# Mutating a nanobody against a Rhodococcus YciI family protein

The target is a YciI family protein from Rhodococcus: MPQYLVFYTHPDPHGWRTHLEPHLEWIAEHVESGTILASGPTTTHDENRTAALIISASDRRELDELIATDPFTRHGQVTDLTVIEWDPIFGILRDYSSTGGKDTRSVIVHALRETTI

The starting nanobody, numbered sequentially rather than by an antibody scheme: QVQLVESGGGSVQAGGSLRLSCAASGNVDSIVEMGWFRQGPGKEREGVASILIRSGKTYYTDSVKGRFTISQDNAKNTIYLQMNSLKPEDTAMYFCAGWFRKKEGKNMYTLKWYWGRGTQVTVSS

This is the structural model for those sequences.
Amino acid sequence: MPQYLVFYTHPDPHGWRTHLEPHLEWIAEHVESGTILASGPTTTHDENRTAALIISASDRRELDELIATDPFTRHGQVTDLTVIEWDPIFGILRDYSSTGGKDTRSVIVHALRETTI
Amino acid sequence: QVQLVESGGGSVQAGGSLRLSCAASGNVDSIVEMGWFRQGPGKEREGVASILIRSGKTYYTDSVKGRFTISQDNAKNTIYLQMNSLKPEDTAMYFCAGWFRKKEGKNMYTLKWYWGRGTQVTVSS
Repeated sequence: MPQYLVFYTHPDPHGWRTHLEPHLEWIAEHVESGTILASGPTTTHDENRTAALIISASDRRELDELIATDPFTRHGQVTDLTVIEWDPIFGILRDYSSTGGKDTRSVIVHALRETTI
Repeated sequence: QVQLVESGGGSVQAGGSLRLSCAASGNVDSIVEMGWFRQGPGKEREGVASILIRSGKTYYTDSVKGRFTISQDNAKNTIYLQMNSLKPEDTAMYFCAGWFRKKEGKNMYTLKWYWGRGTQVTVSS
């Protein structure tokens, strides 16, 4: 199943505070179901709050519809939203990767063979 | 690239009805969700109702549930907002909005709200 990196900015601190609780309930629901693998604020020094998520979805259409159900999205509290399709072949998320959790050495050997001409 | 054109606004007495329309043109396949936001005098813009184009699932803000109905005509790339039992507090500029996907690279895209010009709805007591 594809994995997606999702990043966005909150344009308005007042709107963020107003809609935060319903958004956290939405986060909790999808973390519990396993759809959201990780979610949290970023530690930038920008004047606006930012967030990053790792989301599992079967395709981009299902991801887009999931994001649209977020109370922040529905109330205009999301700007600069970027999605990057990503493959976590190394690390604690490797079971969600294209490798299905194969050991690190085997993945390295395969990757080095794929870069030879 | 996507254009959103509203129509159907106007003035009506309290308890009356109006039907708003929003036609999308351009790259309409990139639209994930369409809906209506409103901004009353001295107030912030707020979401009113929306519809997911692919699934048809609808959402309403609490203050309009049971009075407003959003619908779509996919053949015309158009959404409608049927507004019944209108109240003076429904007076606002109503904006059609689309949640639009834009490809940025091979495995990267953005999602952004696109806005129409707005149509005025005025409800007299």

All structures and binding outcomes here are predictions, with no affinity measurements behind them.

1. What happens when the starting design, our first reference, takes Y59H and T110S? Result: a predicted loss. In the reference, CDR2's Y59 rests against target R74, and CDR3's T110 touches target L81 and T82. The variant cannot be placed reliably on the target. Both side chains shrink, which may cost packing, but their effects cannot be separated.

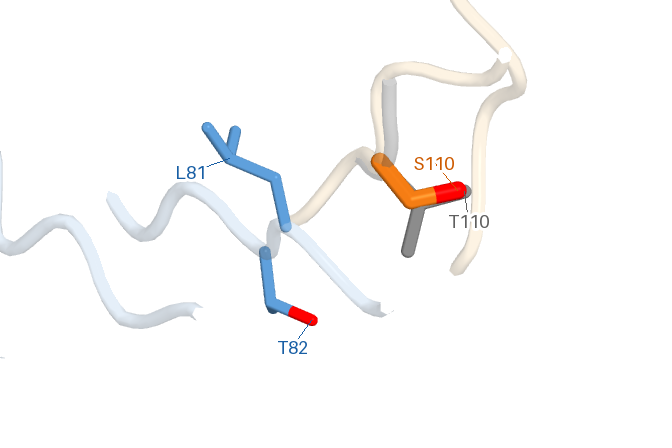
T110S beside target L81 and T82, with the old side chain gray, the new one orange and target residues blue. In every panel, a dashed line is a polar contact in that particular model; only those that persist from model to model count as bonds in the text.

2. How does Y109R in CDR3 fare? Result: the predicted loss is large. The tyrosine lies against target R60, D64 and V83, hydrogen-bonds to D64, and pairs its backbone with that of V83. With arginine, the binding position becomes uncertain. Losing the ring probably hurts, and a positive charge near target R60 may add to the cost.

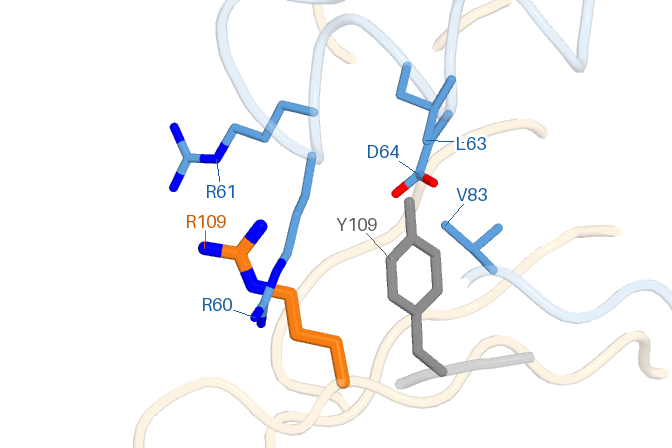
Y109R laid onto the earlier design's pose, near target R60, R61, D64 and V83.

3. What about a neutral residue there, Y109Q? Result: a predicted loss. Again, no dependable arrangement emerges. Glutamine can form hydrogen bonds but lacks the flat surface that tyrosine offers target R60 and V83, which suggests that charge is only part of the story.

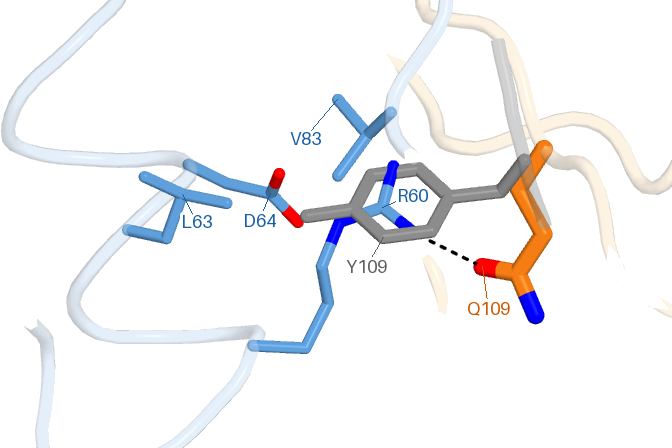
Y109Q with target R60, L63, D64 and V83.

4. What does L52R do in CDR2? Result: it brings a large predicted loss. Leucine touches target E65, so arginine might seem a natural partner for that acid. Yet the model settles on no trustworthy complex. The site may prefer a compact, nonpolar side chain to a long, charged one.

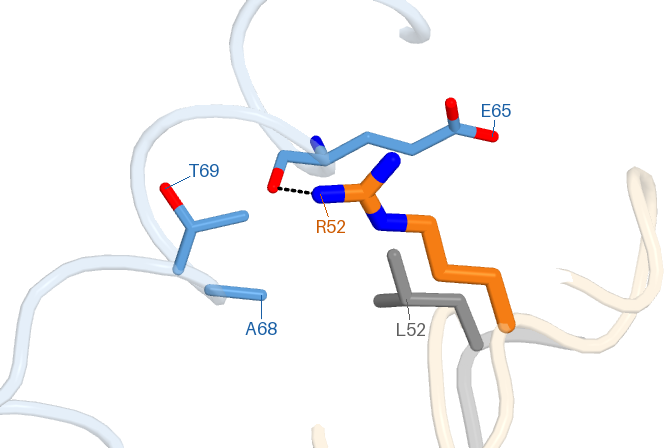
L52R with target E65, A68 and T69.

5. What is the effect of V32G in CDR1? Result: a large loss is predicted. Valine sits against target D64, while the glycine variant has no clear placement. Removing the side chain probably leaves a gap and may also loosen the loop.

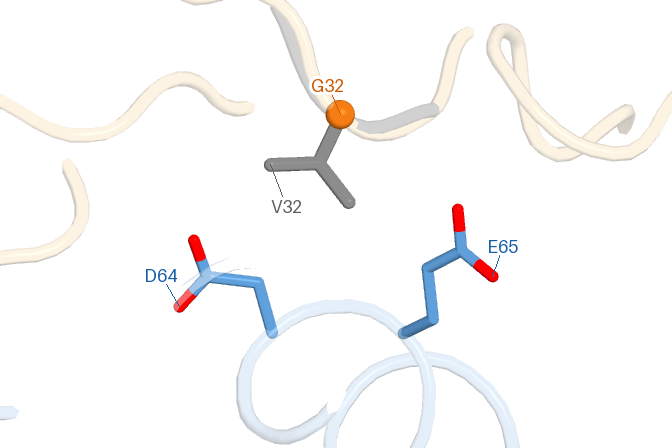
V32G laid onto the earlier design's pose, beside target D64 and E65.

6. How does Y59L compare with the reference? Result: another predicted loss. Leucine replaces the ring that meets target R74, and the docking becomes uncertain. An aromatic face is a good partner for arginine's flat, charged end, and leucine may be unable to stand in for it.

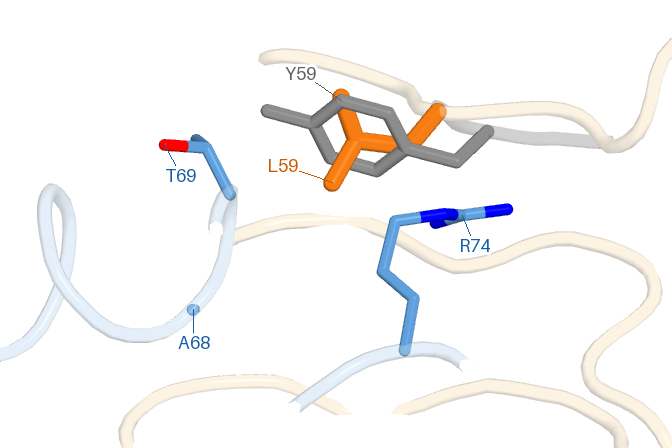
Y59L with target A68, T69 and R74.

7. What comes of combining V32I, W99F and L111Y? Result: a large predicted gain, making this the new reference. I32 keeps valine's contact with target D64. In CDR3, W99 touched target T73 and L81, whereas F99 meets I67, A68 and T73. Y111 retains leucine's contacts with target D64, I67 and L81, including the backbone bond to L81, while also reaching V83 and hydrogen-bonding to D64.

Meanwhile, binder Y109 gives up its side-chain contacts with target D64 and V83. Binder E33 and S50 gain polar links to target R74, and the backbone of binder S55 bonds to target E65. The three mutations may fit together more snugly, but none can be credited alone.

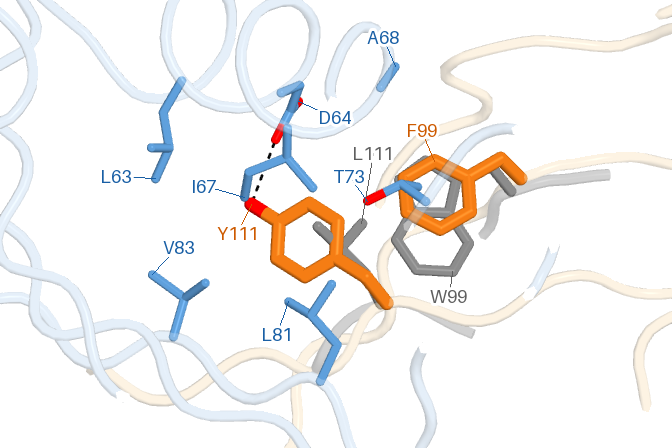
L111Y and W99F among target D64, I67, A68, T73, L81 and V83.

8. What does E33L change in CDR1? Result: a predicted gain, and the reference now carries it. Glutamate formed a salt bridge with target R74, whereas leucine nestles against both R74 and A68. Binder F37 now reaches target H75 and binder W113 meets R74, although the hydrogen bonds from binder S50 and S55 disappear. Nonpolar packing seems to be worth more here than the charge pair, perhaps because burying a glutamate means stripping away its water.

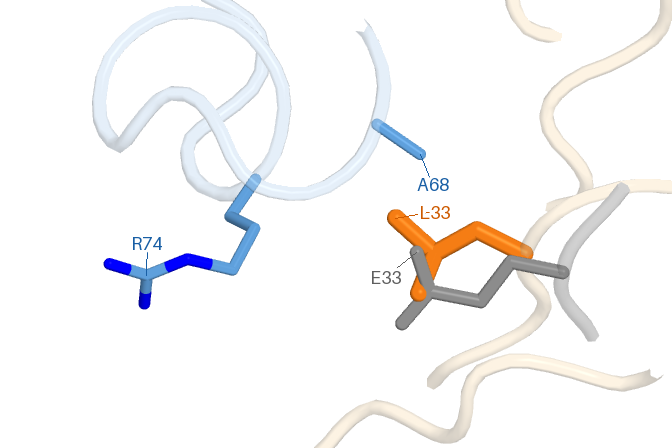
E33L beside target A68 and R74.

9. How do L52Q, S55R and Y59D work together in CDR2? Result: the variant suffers a large predicted loss. L52 only grazed target E65, A68 and T69, and Q52 settles against A68. R55 turns serine's faint contact with target E65 into a salt bridge, and D59 replaces ring packing with a salt bridge to target R74. However, binder L33 and F99 both lose target A68, and binder W113 leaves R74. The new charge pairs may not repay the lost packing, though no single mutation can be blamed.

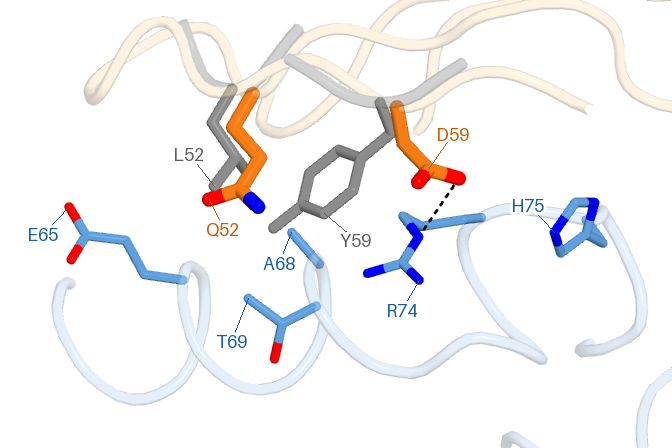
L52Q and Y59D with target E65, A68, T69, R74 and H75.

10. Where do L52I and K112N take the design? Result: to a predicted gain, so both join the reference. Isoleucine sits firmly against target E65, A68 and T69, which leucine merely brushed. In CDR3, K112 had no consistent partner, but N112 hydrogen-bonds to both the side chain and backbone of target D80. Binder S55 also bonds to target E65, and binder F99 shifts from target I67 and A68 to L81. Either the branched shape or the new amide could account for the gain.

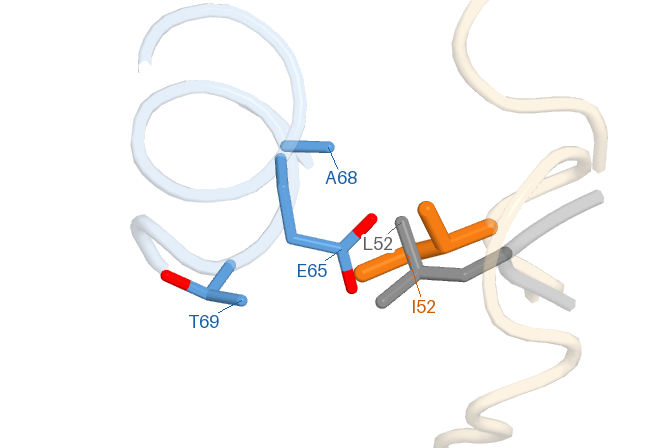
L52I beside target E65, A68 and T69.

11. What follows from I32L with Y109S? Result: a large predicted loss. L32 keeps the contact with target D64 and adds I67. S109 preserves the backbone pairing with target V83, but offers R60 a hydrogen bond in place of a ring. Elsewhere, binder F37 loses target H75 and binder I52 loses target E65. Removing the tyrosine is a plausible cause, given the earlier changes at 109, but the leucine may contribute.

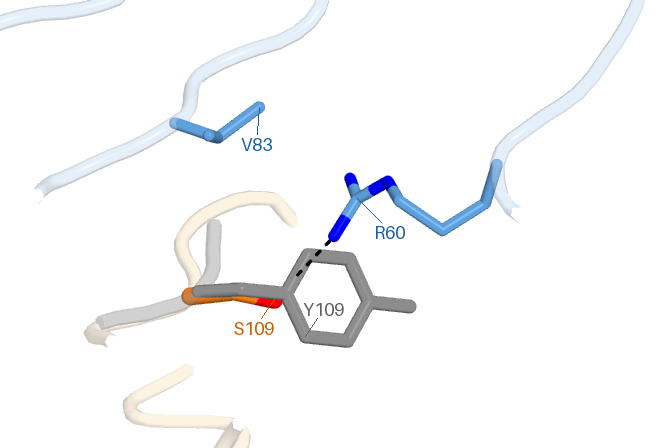
Y109S with target R60 and V83.

12. What about V28S in CDR1? Result: essentially no predicted change, and the reference keeps its valine. Neither residue makes lasting contact with the target, which probably explains the tolerance. Binder M108 loses touch with target I84 at no evident cost.

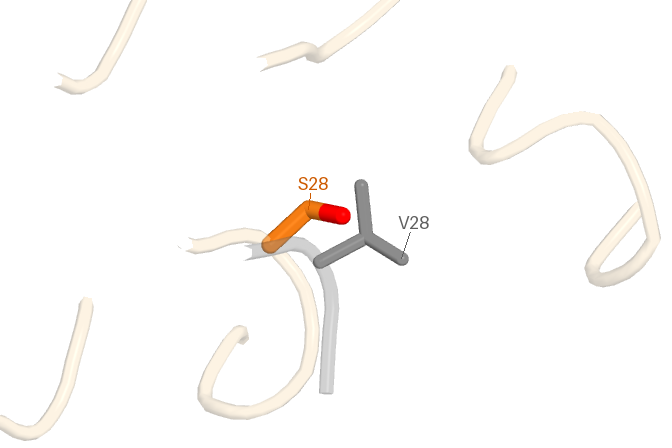
V28S, with no target residue close enough to be drawn.

13. How does L33F turn out? Result: the prediction is a large loss. Leucine touches target A68 and R74, but phenylalanine keeps only R74. Binder F37, I52 and T110 lose target H75, E65 and T82, respectively, while binder Y109 and W113 pick up hydrogen bonds. The rigid ring may be too bulky for this spot, nudging the rest of the interface out of place.

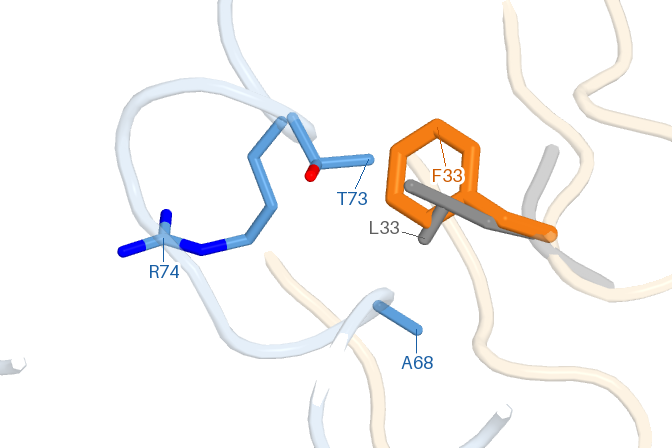
L33F with target A68, T73 and R74.

14. What happens with S55N and Y111R? Result: this pair gives a predicted loss. N55 touches target E65 without serine's hydrogen bond. R111 keeps tyrosine's packing and backbone bond and forms a salt bridge with target D64, but it also brings positive charge close to target R60. Binder R101 loses its own salt bridge to D64, so the new one may simply displace the old. The contribution of each mutation remains unresolved.

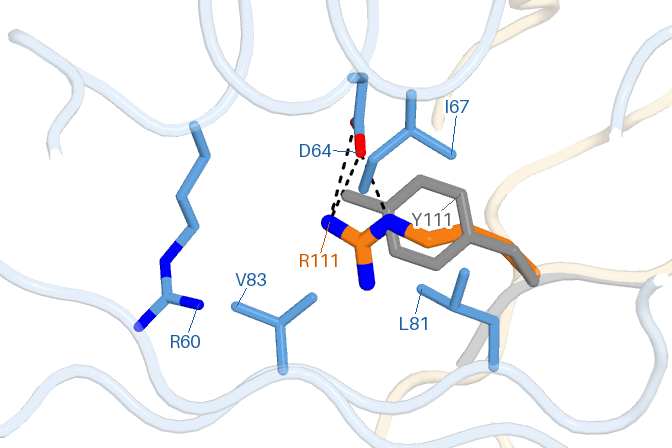
Y111R among target R60, D64, I67, L81 and V83.

15. What do L33F, R54D and Y109E do in combination? Result: a large predicted loss. In CDR2, D54 turns a like-charge encounter with target R61 into a salt bridge. E109 trades ring packing for a salt bridge with target R60, and F33 meets target A68 and T73 instead of A68 and R74. Binder N107 loses its backbone bond to target E85, as does binder W113 its bond to the backbone of target T73. Since L33F is costly by itself, this variant says little about the charge changes individually.

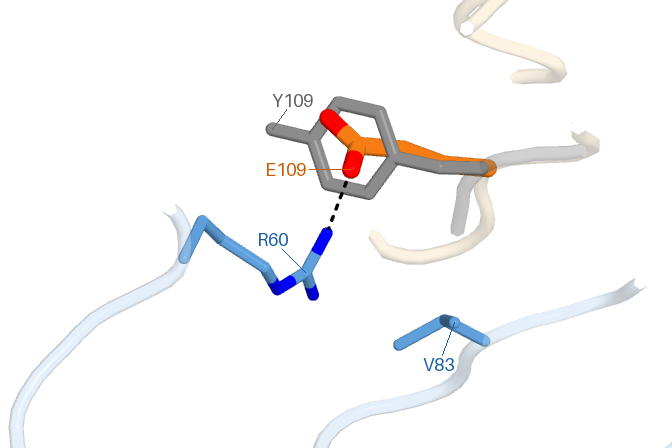
Y109E beside target R60 and V83.

16. How does I32W fare? Result: here too, a large loss is predicted. Isoleucine touches target D64, and tryptophan spreads onto I67 and A68 as well. At the same time, binder L33, I52 and S55 lose their links to target R74, T69 and E65, respectively. The large ring probably wins its extra contact by displacing its neighbors.

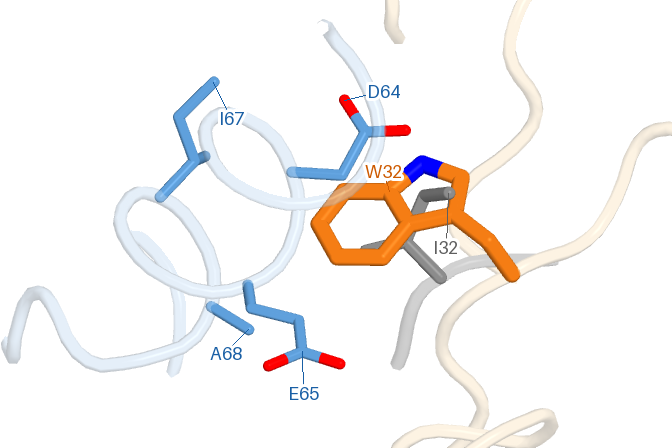
I32W with target D64, E65, I67 and A68.

The best design overall is variant 10, carrying V32I, E33L, L52I, W99F, L111Y and K112N. Its interface is modelled with confidence, and it shows a large predicted gain over the start.

Its sequence: QVQLVESGGGSVQAGGSLRLSCAASGNVDSIILMGWFRQGPGKEREGVASIIIRSGKTYYTDSVKGRFTISQDNAKNTIYLQMNSLKPEDTAMYFCAGFFRKKEGKNMYTYNWYWGRGTQVTVSS

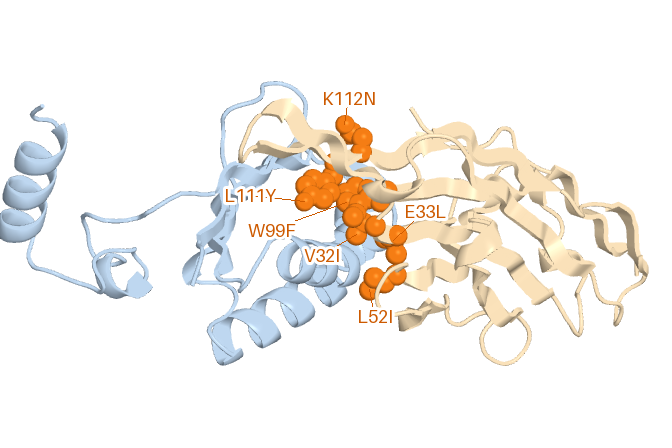
The final complex, with the target pale blue, the binder pale orange and side chains that differ from the start as orange spheres.

So what does this target want from a binder? The predictions favor a CDR3 that runs along the target's L81–E85 strand, with backbone bonds from binder positions 107, 109 and 111. Tyrosine is preferred at 109, against target R60. The best design also places Y111 against target D64, L81 and V83, F99 against T73 and L81, and the amide of N112 at D80, although these were only introduced in combinations. Binder R101 supplies a salt bridge to target D64, and W113 anchors near target T73 and R74.

Along the target's helical face, the predictions favor medium-sized aliphatic side chains: isoleucine at binder 32 against target D64, leucine at 33 against A68 and R74, and isoleucine at 52 against E65, A68 and T69. Tyrosine at binder 59 appears to suit target R74.

They argue against glycine at binder 32, bulky rings at 32 or 33, arginine at 52, and replacing the tyrosines at 59 or 109. Although this surface is rich in charges, added salt bridges do not rescue any variant that gives up close packing.